Biochemist: What is the target?

Structural biologist: A phosphopantetheine attachment site from Gammaproteobacteria, possibly one domain of a larger protein. The binding site is mostly helical, with loops along its edges.

Biochemist: Here is the target sequence: MLDAQQVKNEVLDNIIQEVATILSEKSQPITQLESATAFSELSLTSLDLAELISNLEARYEVDPFEELVAITSVVTIDDLAAAYTLGLSGQSEETHDALSEELKAIKNQTR

And the starting 64-residue minibinder: SYPMRRLMKKLLEFMKARGEEDDKYFIKIRDLYERIEAAEGDEEKEEEIIMEFLEVMEQYKKDN

Computed backbone of the complex, before any changes:
């Protein structure tokens, strides 16, 4: 099991990669993306941000903005990574395998 | 429909956070979200609403 810093580093890498992909697809100037980069410094629309968050939600199977982090508190890439790290740490400590198996059993039974 | 329903919800949340509630796309997407929530369980209606949402997103991208 990775510790919180290792998780955050992986999340940071994934976010930077996704943002770079979005900017490339929009034919926007390539900028240096770092953890301290503010989203307001990038030419991203609300749709671009929503798609980024949806991809992260699908990848990590958590929505940290439902109850844990106010979306308005996310200013930088680091803030976004911290939000998902927090969401993952809560899920990981509850043993996501046990929860996932429980949900599968309920789904199969109700099918 | 669940992934698209989630995308609509996140888009509305970001537009609210960025002060875009008076934007014509916010109004259109909010209407679509309310309709797809009301149509839960009706797969044909949900797909119709999703197709409308995709059309709105294409226009949004052209305008922004």
């Amino acid at each position: 099991m990775l510790d919180a810093q290792q998780v955050k580093n992986e999340v940071l890498d994934n976010i930077i990669q996704e943002v770079a992909t979005i900017l490339s697809e929009k034919s926007q100037p390539i900028t240096q993306l770092e953890s301290a980069t503010a989203f307001s410094e990038l030419s991203l629309t609300s749709l671009d941000l929503a798609e980024l968050i949806s991809n992260l939600e699908a990848r990590y199977e958590v929505d940290p903005f439902e109850e844990l982090v106010a979306i308005t508190s996310v200013v930088t890439i680091d803030d976004l990574a911290a939000a998902y790290t927090l969401g993952l740490s809560g899920q990981s400590e509850e043993t996501h395998d046990a929860l996932s198996e429980e949900l599968k059993a309920i789904k199969n039974q109700t099918r | 429909s669940y992934p698209m329903r989630r995308l609509m919800k996140k888009l509305l949340e970001f537009m609210k956070a960025r002060g875009e509630e008076d934007d014509k796309y916010f109004i259109k997407i909010r209407d679509l979200y309310e309709r797809i929530e009301a149509a839960e369980g009706d797969e044909e209606k949900e797909e119709e609403i999703i197709m409308e949402f995709l059309e709105v997103m294409e226009q949004y991208k052209k305008d922004n």

How do they meet?

Structural biologist: All structures and binding outcomes here are computed, with none measured. The binder's first helix lies across the target's nonpolar L47, L49, A50, I53 and I71, with salt bridges to E57 and D63 at one end and hydrogen bonds to L44 and S46 at the other. Its third helix covers the target's T45 and L47.

Biochemist: What does R18M+N64R do to the binder?

Structural biologist: It scores far below the start. R18, in the first helix, hydrogen-bonds to the target's L44 backbone and rests against L49. Methionine cannot donate that bond and only grazes S46. Near the binder's end, R64 leans on the target's T45, apparently without compensating.

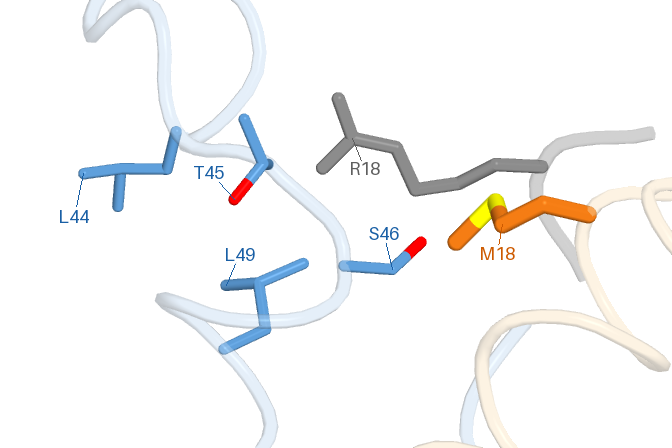
R18M near the target's L44, T45, S46 and L49, with the old side chain gray, the new one orange and target residues blue. In every panel, a dashed line is a polar contact in that particular model; only those that persist from model to model count as bonds in the text.

Biochemist: And R18A+E20D+Y60V?

Structural biologist: Predicted affinity falls sharply, and the binder cannot be placed reliably. All three original side chains hydrogen-bond to the target, R18 to L44, and E20 and Y60 to S46. Shortening them together may leave that end unanchored.

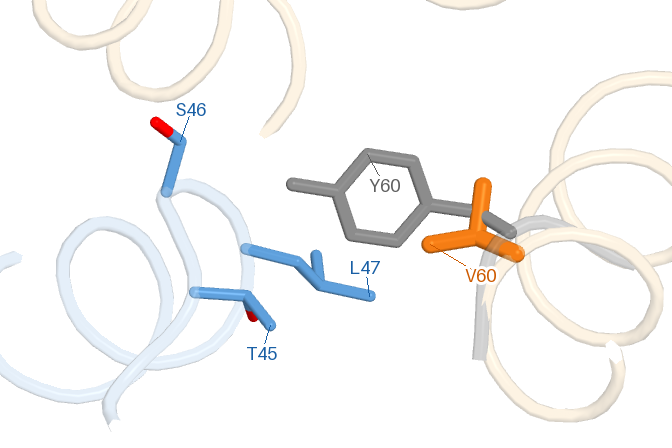
Y60V, laid onto the earlier design's pose, beside the target's T45, S46 and L47.

Biochemist: How about K10Y+M57A+N64Y?

Structural biologist: That ranks better and becomes the current lead. Y10 gives up lysine's salt bridge to the target's D63 but keeps A50 and I53, reaches I71, and hydrogen-bonds to E57 and D63. A ring with a polar tip plausibly suits this nonpolar patch with an acidic rim. The binder's A57 and Y64 hardly reach the target, though the swaps aren't tested separately.

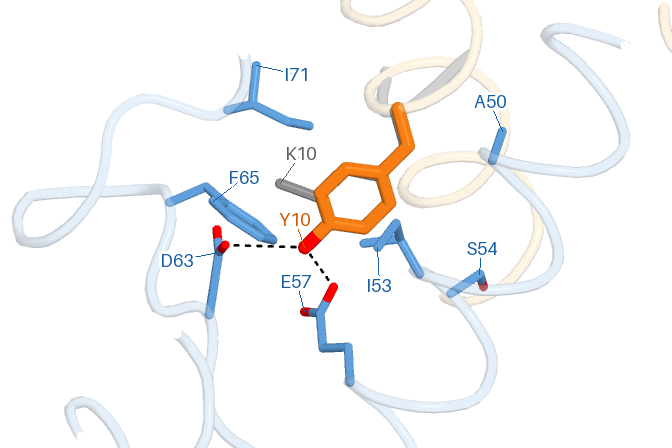
K10Y among the target's A50, I53, E57, D63 and I71.

Biochemist: What comes of Y2H+L11F+F14R+A57L?

Structural biologist: The variant ranks far worse than the current lead. R14 has the same target neighbours as F14, including L49, I53 and I71, but puts a charge among them, which is probably costly. F11 finds no new partners, L57 meets the target's L47, and H2 makes no lasting contact.

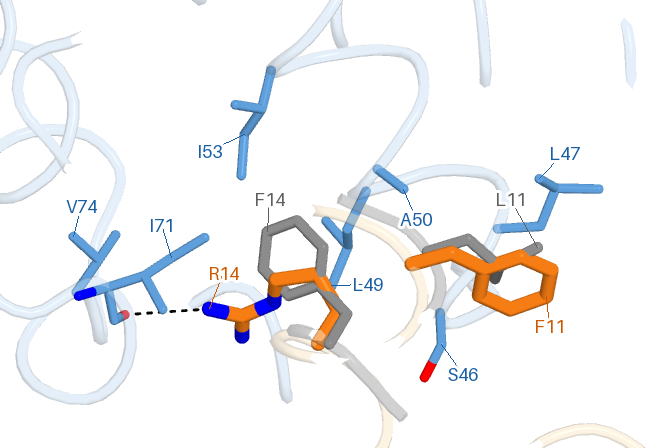
F14R and L11F near the target's L47, L49, I53 and I71.

Biochemist: Take Y10S+A57R+Y60T.

Structural biologist: There is a large drop in predicted affinity. S10 retains only the target's A50, while T60, in the third helix, loses T45 and the backbone hydrogen bonds to S46 and L47. R57 gains a salt bridge to the target's E51, which seems poor payment for two rings.

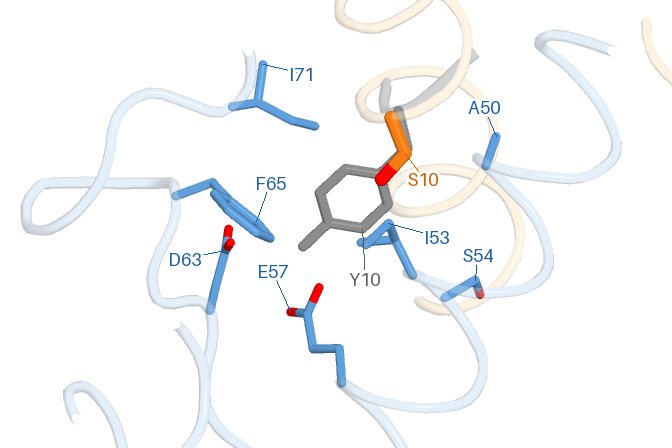
Y10S facing the target's A50, I53, E57, D63 and I71.

Biochemist: What about Y2A+E20Q+K61R?

Structural biologist: It scores about level, so the current lead stays. Q20 keeps the hydrogen bond to the target's S46, suggesting that bond needs no charge, and A2 loses only a marginal contact. R61 adds salt bridges to the target's D48 and E51, while the binder's R6 loses its bridge to D63.

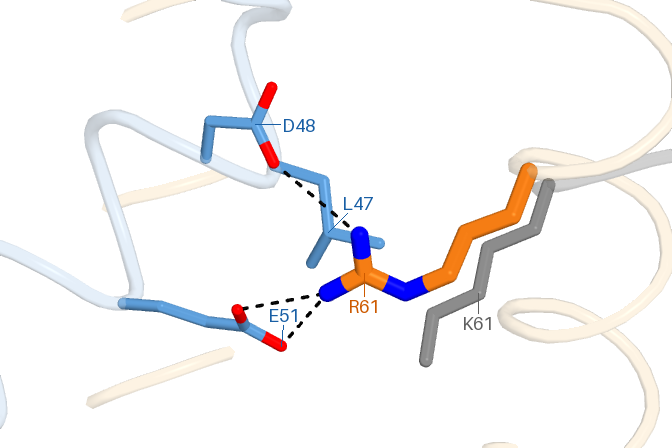
K61R beside the target's L47, D48 and E51.

Biochemist: And Y2G+L11T?

Structural biologist: Predicted affinity rises, and both swaps are carried forward. The smaller T11 still meets the target's S46 and L47, and G2 stays clear. The binder's M15 now touches S46 and Y10 presses on D63, but R6's bridge to D63 and Y60's bond to the L47 backbone go. The helix may settle differently, though the contacts don't clearly explain the gain.

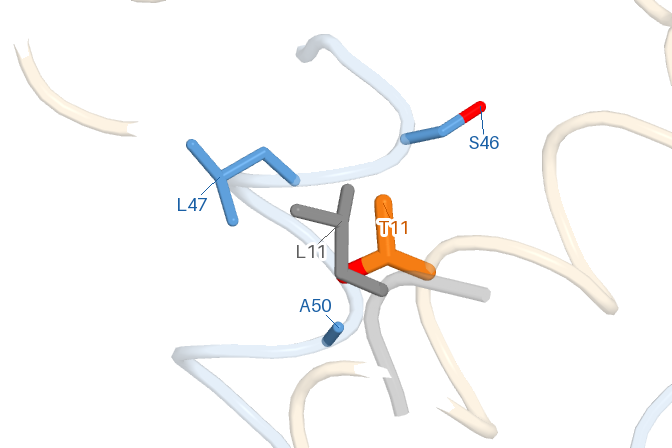
L11T next to the target's S46, L47 and A50.

Biochemist: How does R6N+Y10F fare?

Structural biologist: It scores below the current lead. N6 replaces a salt bridge to the target's E57 with a neutral hydrogen bond. F10 keeps the nonpolar contacts but has no hydroxyl for D63. Either could loosen the hold on the acidic rim.

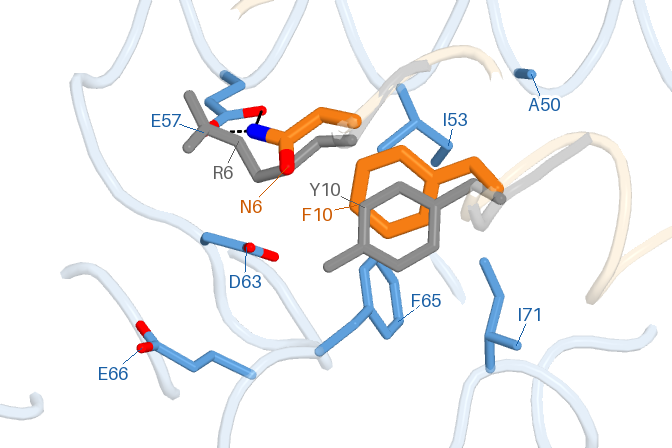
Y10F and R6N near the target's I53, E57, D63 and F65.

Biochemist: And F14Y+R18H?

Structural biologist: That ranks worse. Y14 keeps the same target partners, but brings a hydroxyl into largely nonpolar surroundings. The shorter H18 bonds to the target's S46 instead of the L44 backbone. I can't separate their effects.

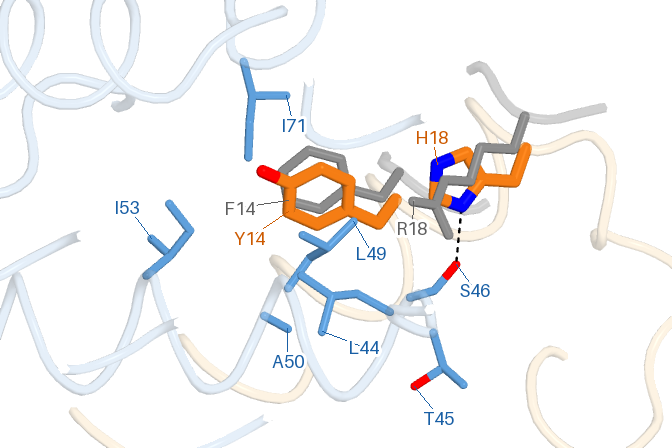
F14Y and R18H with the target's L44, S46, L49, I53 and I71.

Biochemist: What happens with A17L+E20D+Y60T+Y64F?

Structural biologist: Predicted affinity falls steeply. D20, one carbon shorter than glutamate, loses the bond to the target's S46. T60 leaves T45 and scarcely reaches L47, and the binder's K61 also comes off L47. Those losses probably outweigh L17's closer contact with the target's T72. F64 sits on T45 as tyrosine does.

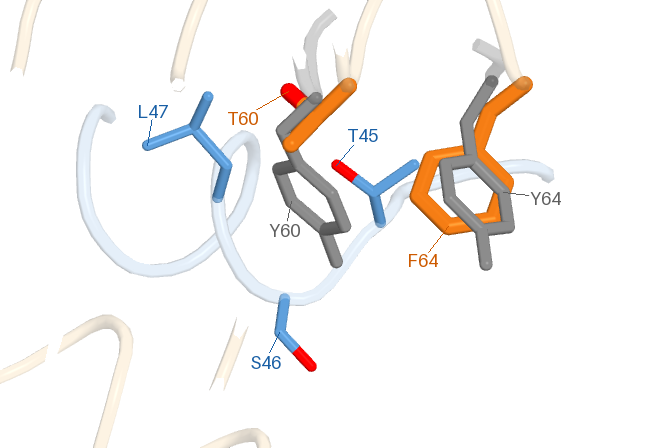
Y60T and Y64F beside the target's T45, S46 and L47.

Biochemist: Consider A17E+E20D+Y64W.

Structural biologist: It scores below the current lead. W64 spreads from the target's T45 onto K26 and S43, and E17 reaches T72, but D20 again misses S46. Extra contact at the edges may not replace that hydrogen bond.

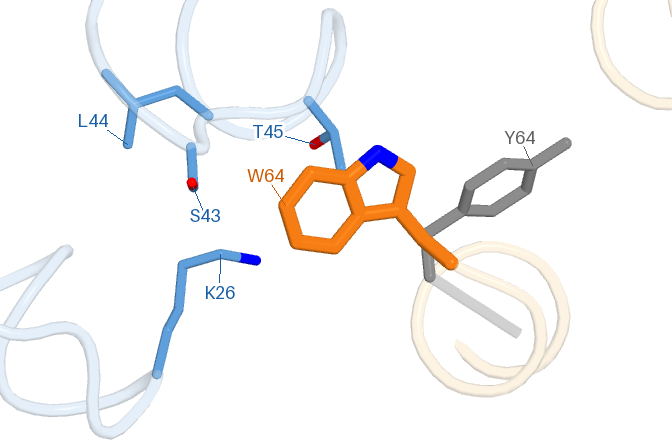
Y64W near the target's K26, S43 and T45.

Biochemist: What of E13K+Y60L?

Structural biologist: The variant ranks worse. E13, in the first helix, lies against the target's I71, whereas lysine only skims I71 and F65. L60 still covers T45 and L47, though it lacks tyrosine's broad ring. The charge reversal, the altered shape or both could be responsible.

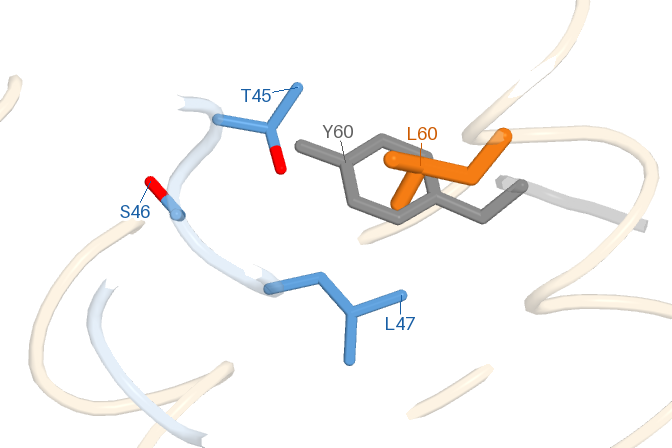
Y60L against the target's T45, S46 and L47.

Biochemist: And R6A+A17H?

Structural biologist: Predicted affinity falls. Alanine gives up the salt bridge to the target's E57, and the binder's Y10 loses its packing against D63. H17 reaches the target's T72, and the binder's K9 picks up D63 and R18 picks up S46, apparently too little to make up the difference.

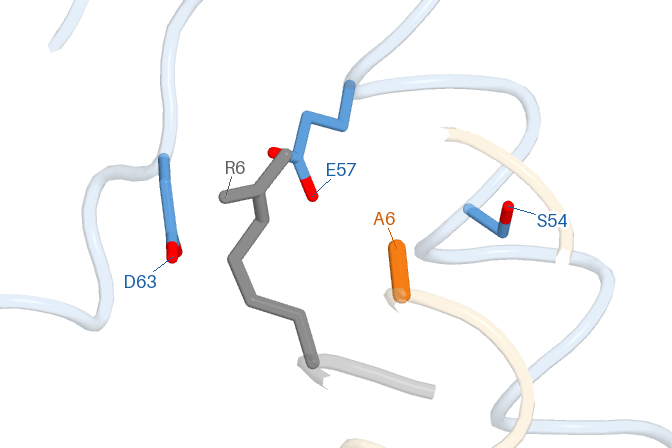
R6A opposite the target's S54, E57 and D63.

Biochemist: What does L7N+T11N+Y60D give?

Structural biologist: It ranks far worse, with no trustworthy placement on the target. All three original residues touch the target's L47. Surrounding that leucine with two amides and a carboxylate likely removes its nonpolar cover.

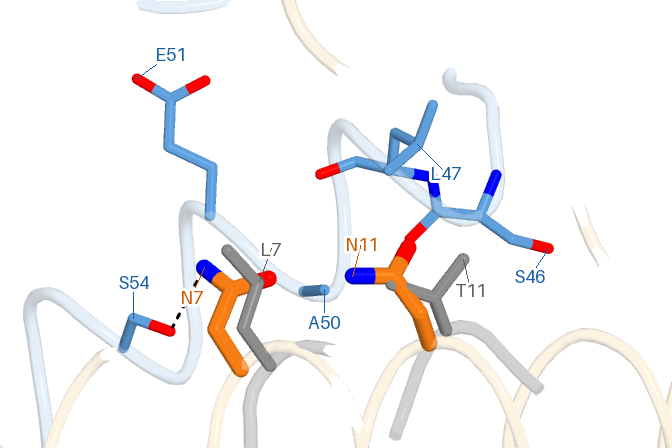
L7N and T11N near the target's S46, L47, A50 and E51.

Biochemist: How about M15I+Y60A?

Structural biologist: That scores far below the current lead. I15 preserves methionine's contacts with the target's S46, including the bond from the binder's backbone. A60, however, loses T45 and most contact with L47, and the binder's E20 lets go of S46. The missing ring is the likelier cause.

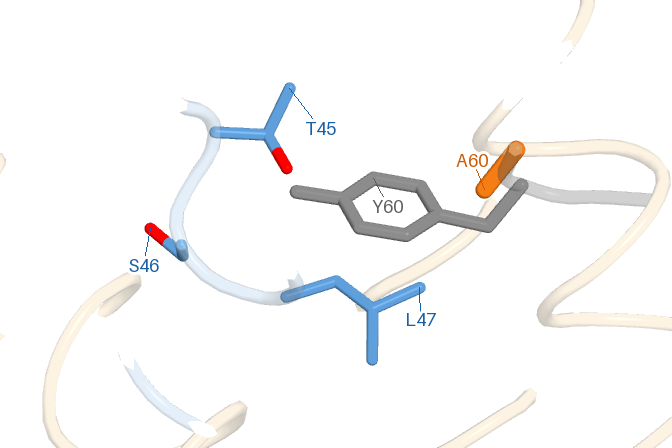
Y60A beside the target's T45, S46 and L47.

Biochemist: And L7A+F14L+R18I+Y60T?

Structural biologist: The fall in predicted affinity is large. A7 withdraws from the target's L47 and E51, L14 from A50 and I53, and T60 from T45, while I18 cannot bond to L44. Other binder residues make new contacts with L47 and T72, but four smaller side chains probably leave the interface underfilled.

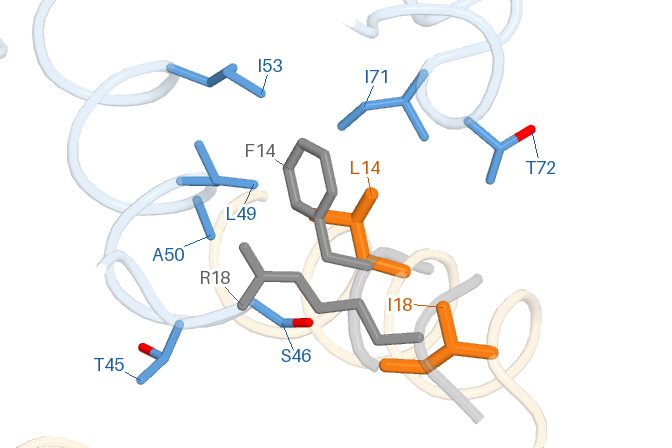
F14L and R18I near the target's S46, L49, A50, I53 and I71.

Biochemist: What about P3R+L7Y+A17I+D22G?

Structural biologist: It scores above the current lead and takes its place. Where proline has no stable contact, R3 hydrogen-bonds to the side chain and backbone of the target's S54 and lies along E57 and A58. Y7 keeps leucine's partners and adds S54, I17 rests on T72, and the binder's R6 regains its bridge to D63. G22 stays off the interface. A longer grip by the first helix probably helps, but no single swap can be credited.

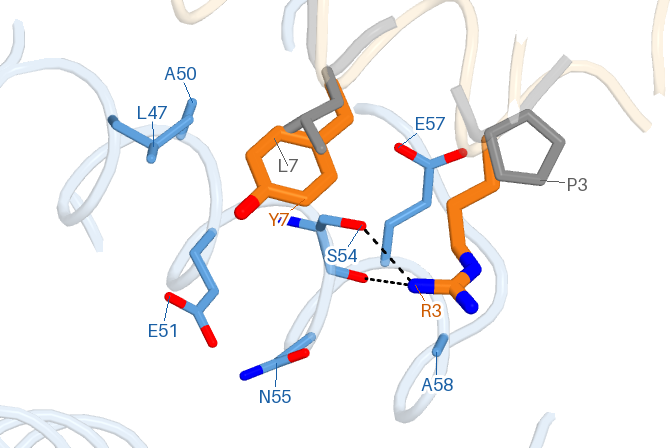
L7Y and P3R along the target's L47, A50, E51, S54, E57 and A58.

Biochemist: How does R18W+E20D+A57F compare?

Structural biologist: It ranks far worse. W18 lies against the target's L44, T45 and L49 but loses the backbone hydrogen bond, and D20 hardly reaches S46. F57 meets L47, as alanine already does. Bulk seems a poor substitute for these polar links.

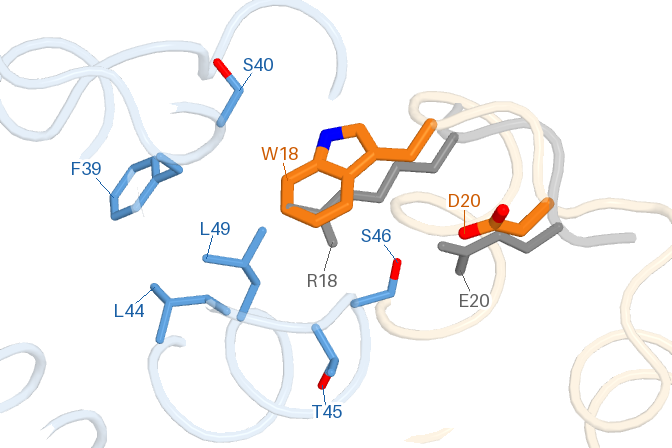
R18W and E20D near the target's L44, T45, S46 and L49.

Biochemist: And E13F+I17L?

Structural biologist: Predicted affinity falls a long way. F13 touches the target's I71 and T72, while L17 loses T72. Farther off, the binder's R3 loses its bond to the S54 backbone, and R6 and Y10 stop packing against D63. The helix may shift, but the contacts only partly explain so large a drop.

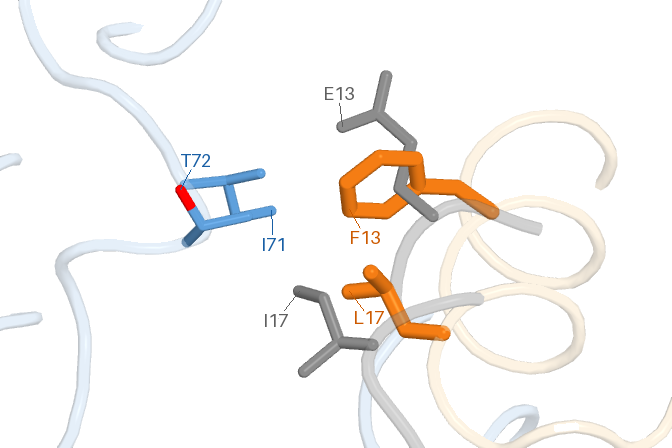
E13F and I17L beside the target's I71 and T72.

Biochemist: Which design is best overall?

Structural biologist: The one carrying Y2G+P3R+L7Y+K10Y+L11T+A17I+D22G+M57A+N64Y. It ranks far better than the start, with a confidently predicted interface.

Its sequence is: SGRMRRYMKYTLEFMKIRGEEGDKYFIKIRDLYERIEAAEGDEEKEEEIIMEFLEVAEQYKKDY

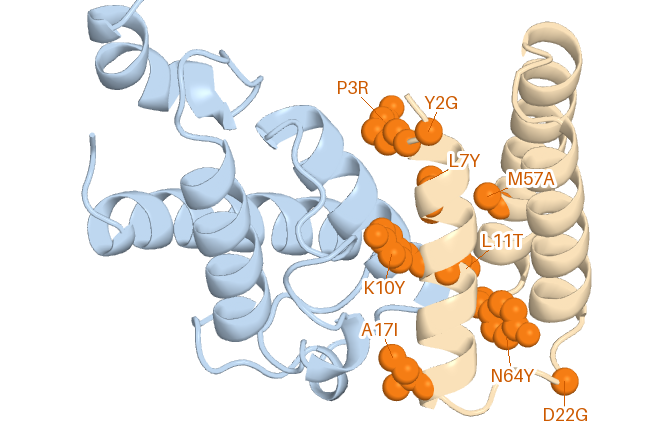
The whole final complex, with the target pale blue, the binder pale orange and side chains that differ from the start as orange spheres.

Biochemist: So what does this target want from a binder?

Structural biologist: Swaps come in groups, so each preference is an inference. The predictions favor aromatic side chains along the first helix: Y7 over the target's L47 through S54, F14 against L49, A50, I53 and I71, and Y10 where its ring meets I53 and its hydroxyl reaches D63. The binder's T11, E13 and I17 fit around these, and Y60 in the third helix covers the target's T45 and L47.

At the ends, they favor long polar side chains: R3 and R6 toward the target's S54, E57 and D63, R18 reaching the L44 backbone, and glutamate or glutamine at binder position 20 reaching S46.

They disfavor charge at binder position 14, small polar groups crowding the target's L47, aspartate at 20, and shrinking the side chains at 6, 10 or 60. Every variant that replaces R18 or Y60 ranks worse, and added bulk or salt bridges at the margins do not appear to make up for losing them.